# Side-chain swaps in a minibinder against a Sigma-70 family factor

The target was an RNA polymerase sigma factor of the Sigma-70 family, from Spirosomataceae.

Target sequence: MFEVIKDIEIWESFRNGDEDAYSILYREHVGAMYRYGMSLSSLSEYFVFDCIHDVFTEIWAKRATITTPTNIRSYLLKALKNRMQNQILRRESKFLPIKDGEFDELWEDSVSDEMAFFNNYGFSKEELVNKLIAQLPPRQQEALRLRFVEELEYSEVANVMSINRQSAQNLVVRAVEKLRKTFPSLNL

Starting binder sequence: MLESFLEAARSFSLETKRLFVAIFERFLKNGAFSSEGLKKAFEEALKVLKEEIEKGEEEERRR

A model of the two together, with the target as the first chain:
Amino acid sequence: MFEVIKDIEIWESFRNGDEDAYSILYREHVGAMYRYGMSLSSLSEYFVFDCIHDVFTEIWAKRATITTPTNIRSYLLKALKNRMQNQILRRESKFLPIKDGEFDELWEDSVSDEMAFFNNYGFSKEELVNKLIAQLPPRQQEALRLRFVEELEYSEVANVMSINRQSAQNLVVRAVEKLRKTFPSLNL
Amino acid sequence: MLESFLEAARSFSLETKRLFVAIFERFLKNGAFSSEGLKKAFEEALKVLKEEIEKGEEEERRR
């Protein structure tokens, strides 16, 4: 309830140059960004943190011109995904021509427990969910994580994944159906 | 690395630099990193931030 109002107020203070608000944004969102970033890539946690800090450096530099997003969490997750994809493209272009689908192969569904402590979901619960999700096709995994771990509405899941809302919903439905078939006693 | 973040951080107030020191120290204390390379990168970032704080504290004392 008041947490949503506080998030918007913190964002507006950050836009006006409040450095304490910027620090609060970092603390409140870095855990989710790391968790999501590690789920997108088999690249090192070093790479993921570097991208996270690039996102925060960019939003600080452009703070006066960034409009207030409808959902701050989804905005930051999308910014991270875009940054990671951009950096992967630069690395790939130095060595080989880029083929369609290679970026999907660079994203492995991996479980990372290093940053689990930064989120309200708790370490052991998130670890179990990550292991169950690891058995899904990559796009289903991403949609499921965004919907249930990050608690985004379908419109925001769609925004982060750059797909339409119905596609995001279909991915989540398929993911849930597969998990229920694999673990019939699991109540998702 | 953290290089771009640290460059931007040079313009932060002493109080904000101290907040990021506390955040990074908390990361290292909790053992959040599995990689020695990432741990060392955060330790180096801490060193840079602490040096900037010391310089700023000296400037404040001279005024």

Every structure and every change in binding described here came from computation, and none was measured.

## Round 1: S34K

When S34K was applied to the starting binder, contact with the target was predicted to weaken. The swap put a long, positively charged lysine in place of a small loop serine. Neither version could be placed reliably on the target, so no contact explained the loss, and the starting design remained the parent sequence.

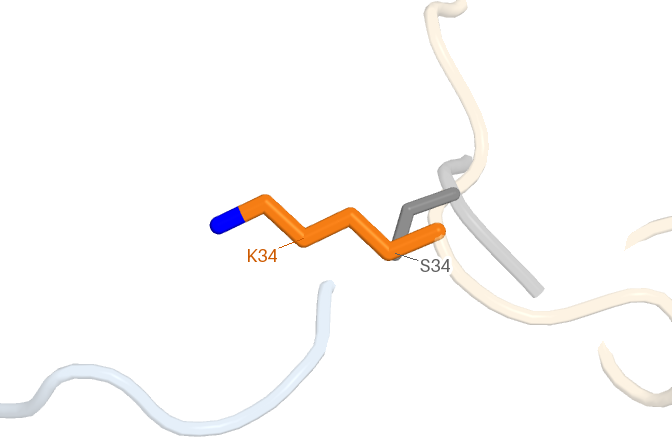
S34K, with the old binder laid onto the new pose and the old side chain gray, the new one orange; target residues, blue in the close-ups, were too distant to draw here. These views use one predicted model apiece and draw its polar contacts as dashes; some don't hold up in repeat predictions, and the text doesn't count them.

## Round 2: F24L

In this model, F24L appeared to leave the binder worse at binding the target. An aromatic ring in the binder's second helix gave way to a smaller aliphatic group. With the docking uncertain before and after, the cause stayed unknown, and F24 was retained.

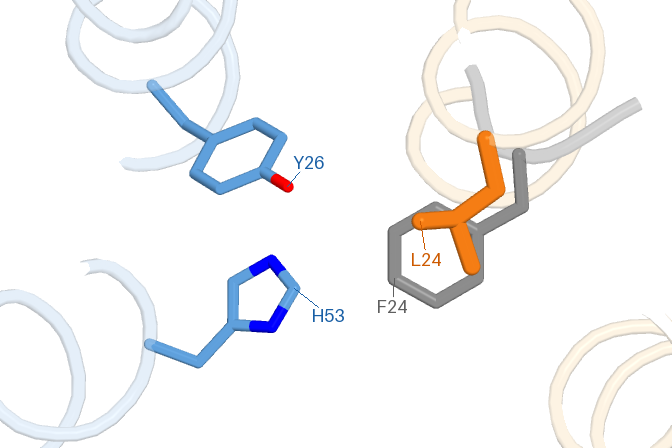
F24L, with target residues Y26 and H53.

## Round 3: A32L

A quick prediction for A32L suggested that it hurt binding. The swap added hydrophobic bulk to a binder loop, but again neither complex was dependable enough to interpret. The parent sequence was unchanged.

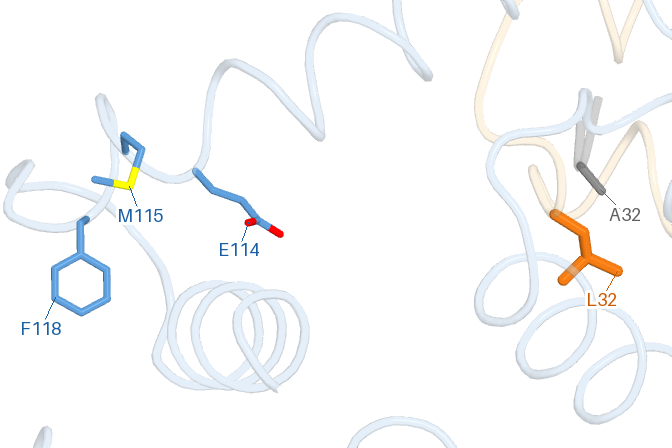
A32L, with target residues E114, M115 and F118.

## Round 4: S4R

According to the calculation, S4R appeared to boost binding. The serine version had no settled position on the target, whereas the arginine, in the binder's first helix, formed a salt bridge with target D54. It also lay near the like charge of target R83, but the attraction probably outweighed that repulsion. S4R entered the parent sequence.

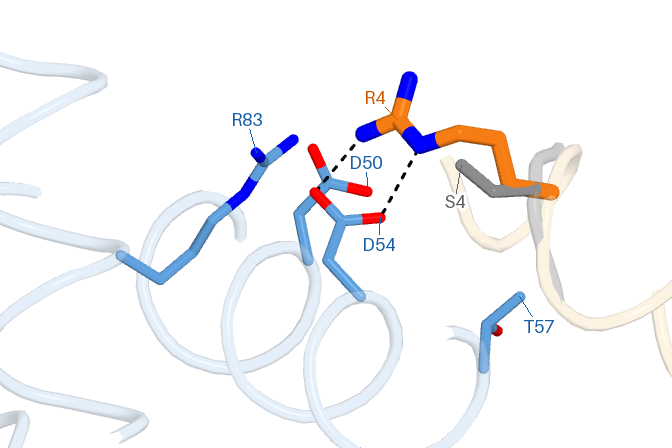
S4R, with target residues D50, D54, T57 and R83.

## Round 5: M1Y and S11D

When M1Y and S11D were applied together, binding was expected to weaken. Binder M1 had rested against target Y46, F49 and D50 and made a backbone hydrogen bond to Y46, while S11, in the first helix, had only grazed target E19. Afterward, the binder could not be placed with confidence.

A rigid ring may have fitted poorly where methionine could flex, or the aspartate may have repelled target E19. The two effects could not be separated, and both swaps were dropped.

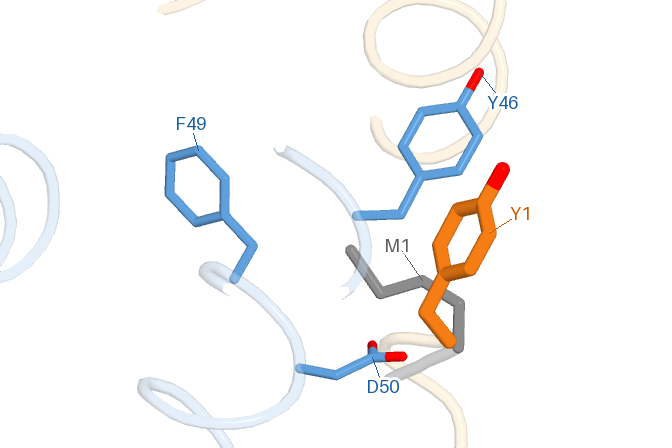
M1Y, with target residues Y46, F49 and D50.

## Round 6: S13A

As modelled, S13A left the design a poorer binder. The loop serine had formed both side-chain and backbone hydrogen bonds with target E19, and the alanine version had no reliable docking. Because alanine lacks the hydroxyl, the side-chain bond was the likely loss. S13 stayed.

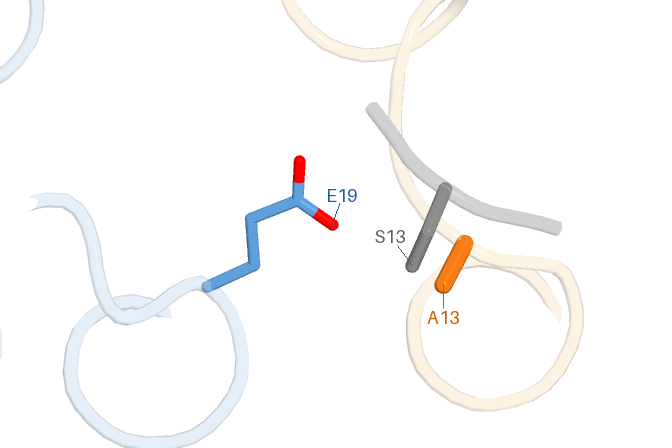
S13A, with target residue E19.

## Round 7: F42I

On a computational check, F42I seemed to hurt binding. F42, in the binder's third helix, had lain against target F49 and H53, and with isoleucine the binding mode became uncertain. A shorter, branched side chain probably covered those rings less well. The swap was discarded.

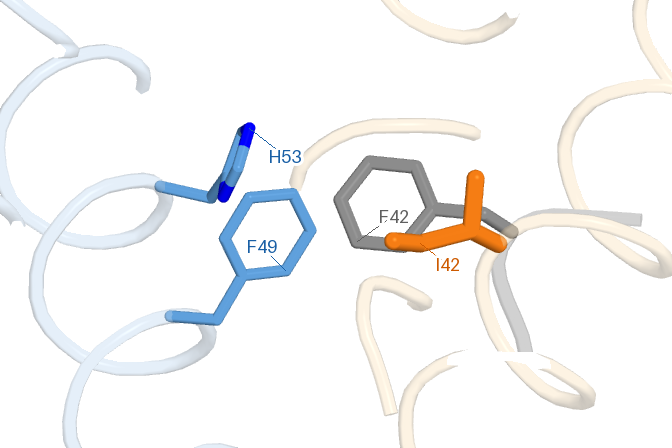
F42I, with target residues F49 and H53.

## Round 8: L19K and S34K

By the prediction, L19K and S34K together appeared to boost binding greatly. In the binder's second helix, L19 had leaned on target S23, whereas K19 formed a salt bridge with target D20. In the loop, K34 kept the backbone hydrogen bond to target E45 but lost the serine's side-chain bond. Elsewhere, binder S35 gained contact with target E45, and binder E15 no longer sat near the like charge of target D20.

Better charge pairing around target D20 was a plausible explanation. S34K alone had fared worse in round 1, but in a different parent sequence, and L19K was never tried alone, so the gain belonged to the pair. Both were carried forward.

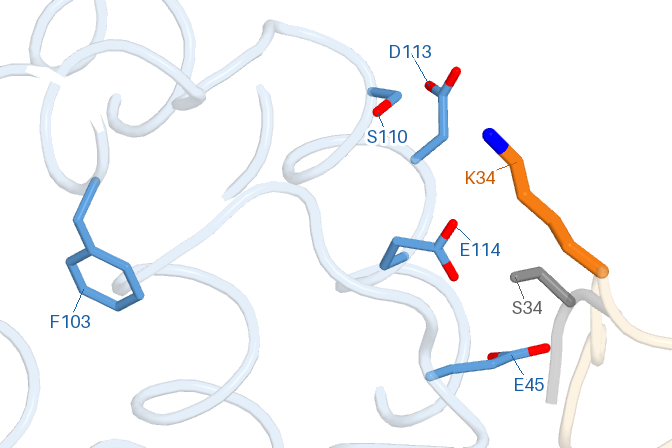
S34K, with target residues E45, F103, S110, D113 and E114.

## Round 9: L2Y

With L2Y applied, the hold on the target was predicted to weaken sharply. L2, in the binder's first helix, had touched target H53, and the tyrosine reached both H53 and F49. The contacts did not explain the loss, although burying a larger, more polar group may have been costly. L2 was kept.

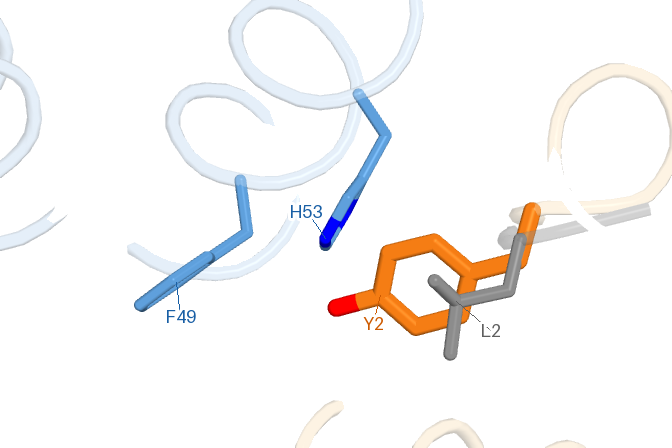
L2Y, with target residues F49 and H53.

## Round 10: R4S

In this model, R4S appeared to leave the binder far worse at binding. Restoring serine removed the salt bridge with target D54 and left only glancing contact with D54 and T57. Relief from the nearby charge of target R83 evidently did not compensate, which supported the reading of round 4. R4 remained.

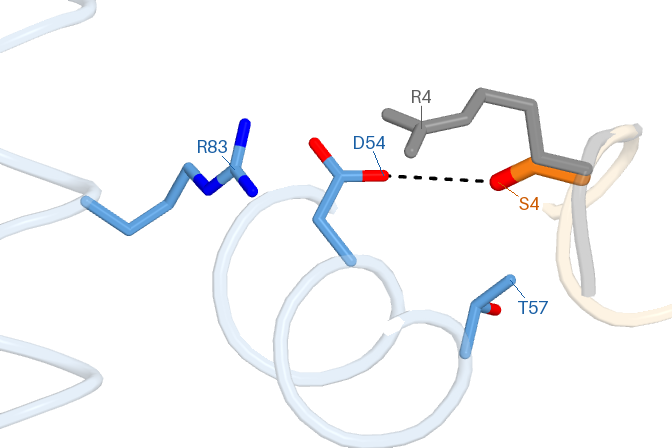
R4S, with target residues D54, T57 and R83.

## Round 11: F5R

A quick calculation on F5R suggested severe harm to binding. F5, in the binder's first helix, had nestled against target Y22 and H53, with a backbone hydrogen bond to T57. The arginine version could not be docked convincingly, perhaps because a charged group suited this aromatic patch poorly. The parent sequence stood.

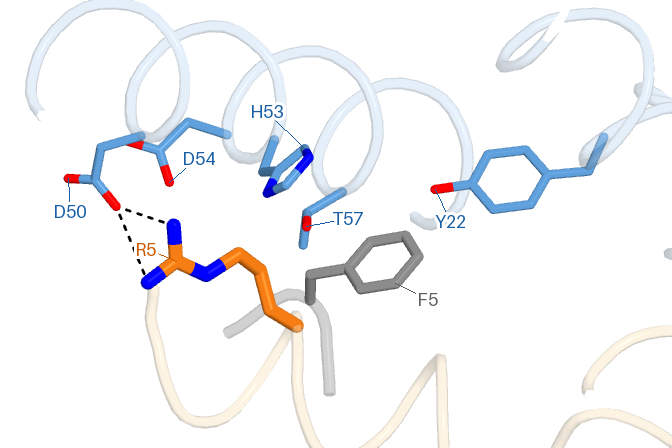
F5R, with target residues Y22, D50, H53, D54 and T57.

## Round 12: L38V

According to the model, L38V appeared to improve binding. The valine, in the binder's third helix, met the same target residues as leucine had: E45, Y46 and F49. Meanwhile, binder M1 regained its backbone hydrogen bond to target Y46. The smaller side chain may have let the surfaces settle together more comfortably, and L38V joined the parent sequence.

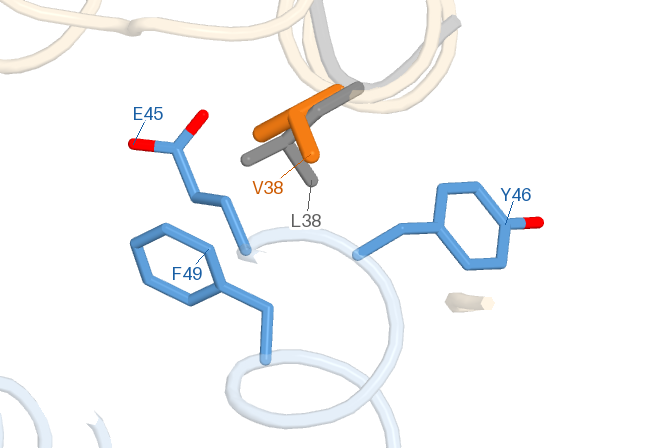
L38V, with target residues E45, Y46 and F49.

## Round 13: F5M and K19R

When F5M and K19R were introduced, contact with the target was computed to weaken. M5 kept the interactions with target H53 and T57 but traded Y22 for Y26. R19 preserved the lysine's packing and salt bridge with target D20. Binder T16 gained a hydrogen bond to target D20, while binder F33 lost contact with target E45.

Loss of the ring at binder position 5 would have fitted both this result and round 11, but neither swap was isolated. Neither was kept.

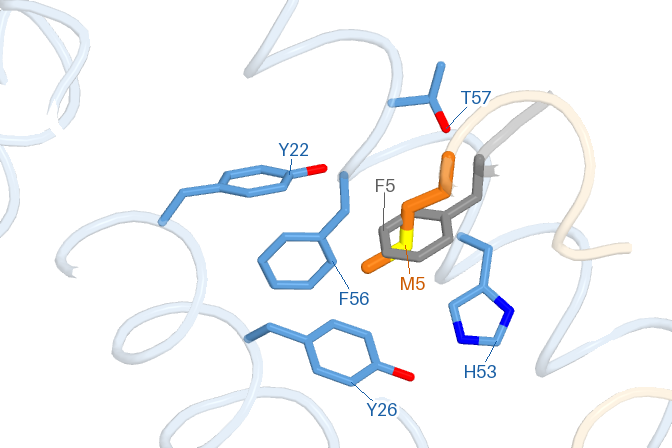
F5M, with target residues Y22, Y26, H53, F56 and T57.

## Round 14: A32V

As modelled, A32V left the binder about as good at binding as before. The loop alanine had just brushed target E45, and valine brushed both E45 and Y34. Such marginal contact probably offered little to gain, and the parent sequence kept A32.

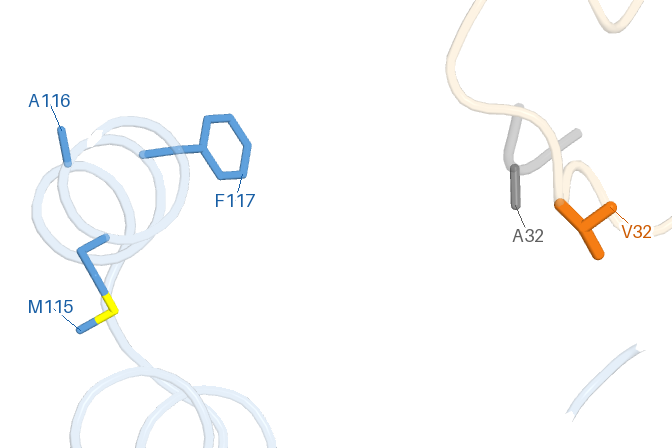
A32V, with target residues M115, A116 and F117.

## Round 15: A41S

On a computational check, A41S seemed neutral for binding. At this position in the binder's third helix, alanine and serine each only skimmed target Y46, and the added hydroxyl apparently found no partner. The swap was not adopted.

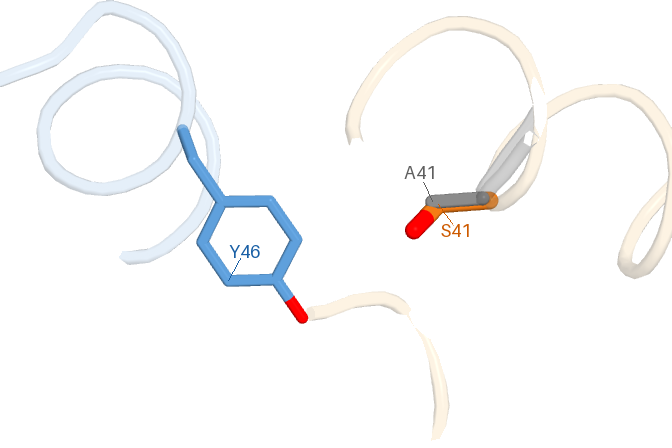
A41S, with target residue Y46.

## S4R, L19K, S34K and L38V combined

The best design overall was the parent sequence established in round 12. It was predicted to bind far better than the starting design, and its interface was modelled with confidence.

Final binder sequence: MLERFLEAARSFSLETKRKFVAIFERFLKNGAFKSEGVKKAFEEALKVLKEEIEKGEEEERRR

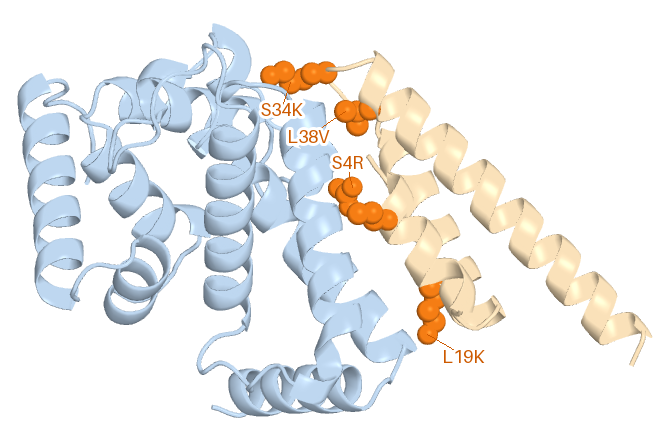
The whole final complex, with the target pale blue, the binder pale orange and the side chains changed by S4R, L19K, S34K and L38V as orange spheres.

The predictions favored a broad hydrophobic face against the target's aromatic residues. Binder F5, F12 and F20 gathered around target Y22, while F20, I23, F24 and F27 covered target Y26. Binder M1, L2, F5, F33, V38 and F42 spread over target Y46, F49 and H53. Shape appeared to matter: phenylalanine was preferred at binder positions 5 and 42, leucine over tyrosine at 2, and valine over leucine at 38.

They also favored partners for the target's acidic residues: arginine at binder position 4 for target D54, a serine hydroxyl at 13 for target E19, and probably a positive charge at 19 for target D20. Binder K34 and S35 engaged target E45 through backbone hydrogen bonds. Small changes at the binder's peripheral positions 32 and 41 offered little, and leucine at 24 or 32 was disfavored in the starting design. The changes the predictions most strongly argued against were removing the arginine at 4, placing a charge at 5 and enlarging position 2 to tyrosine.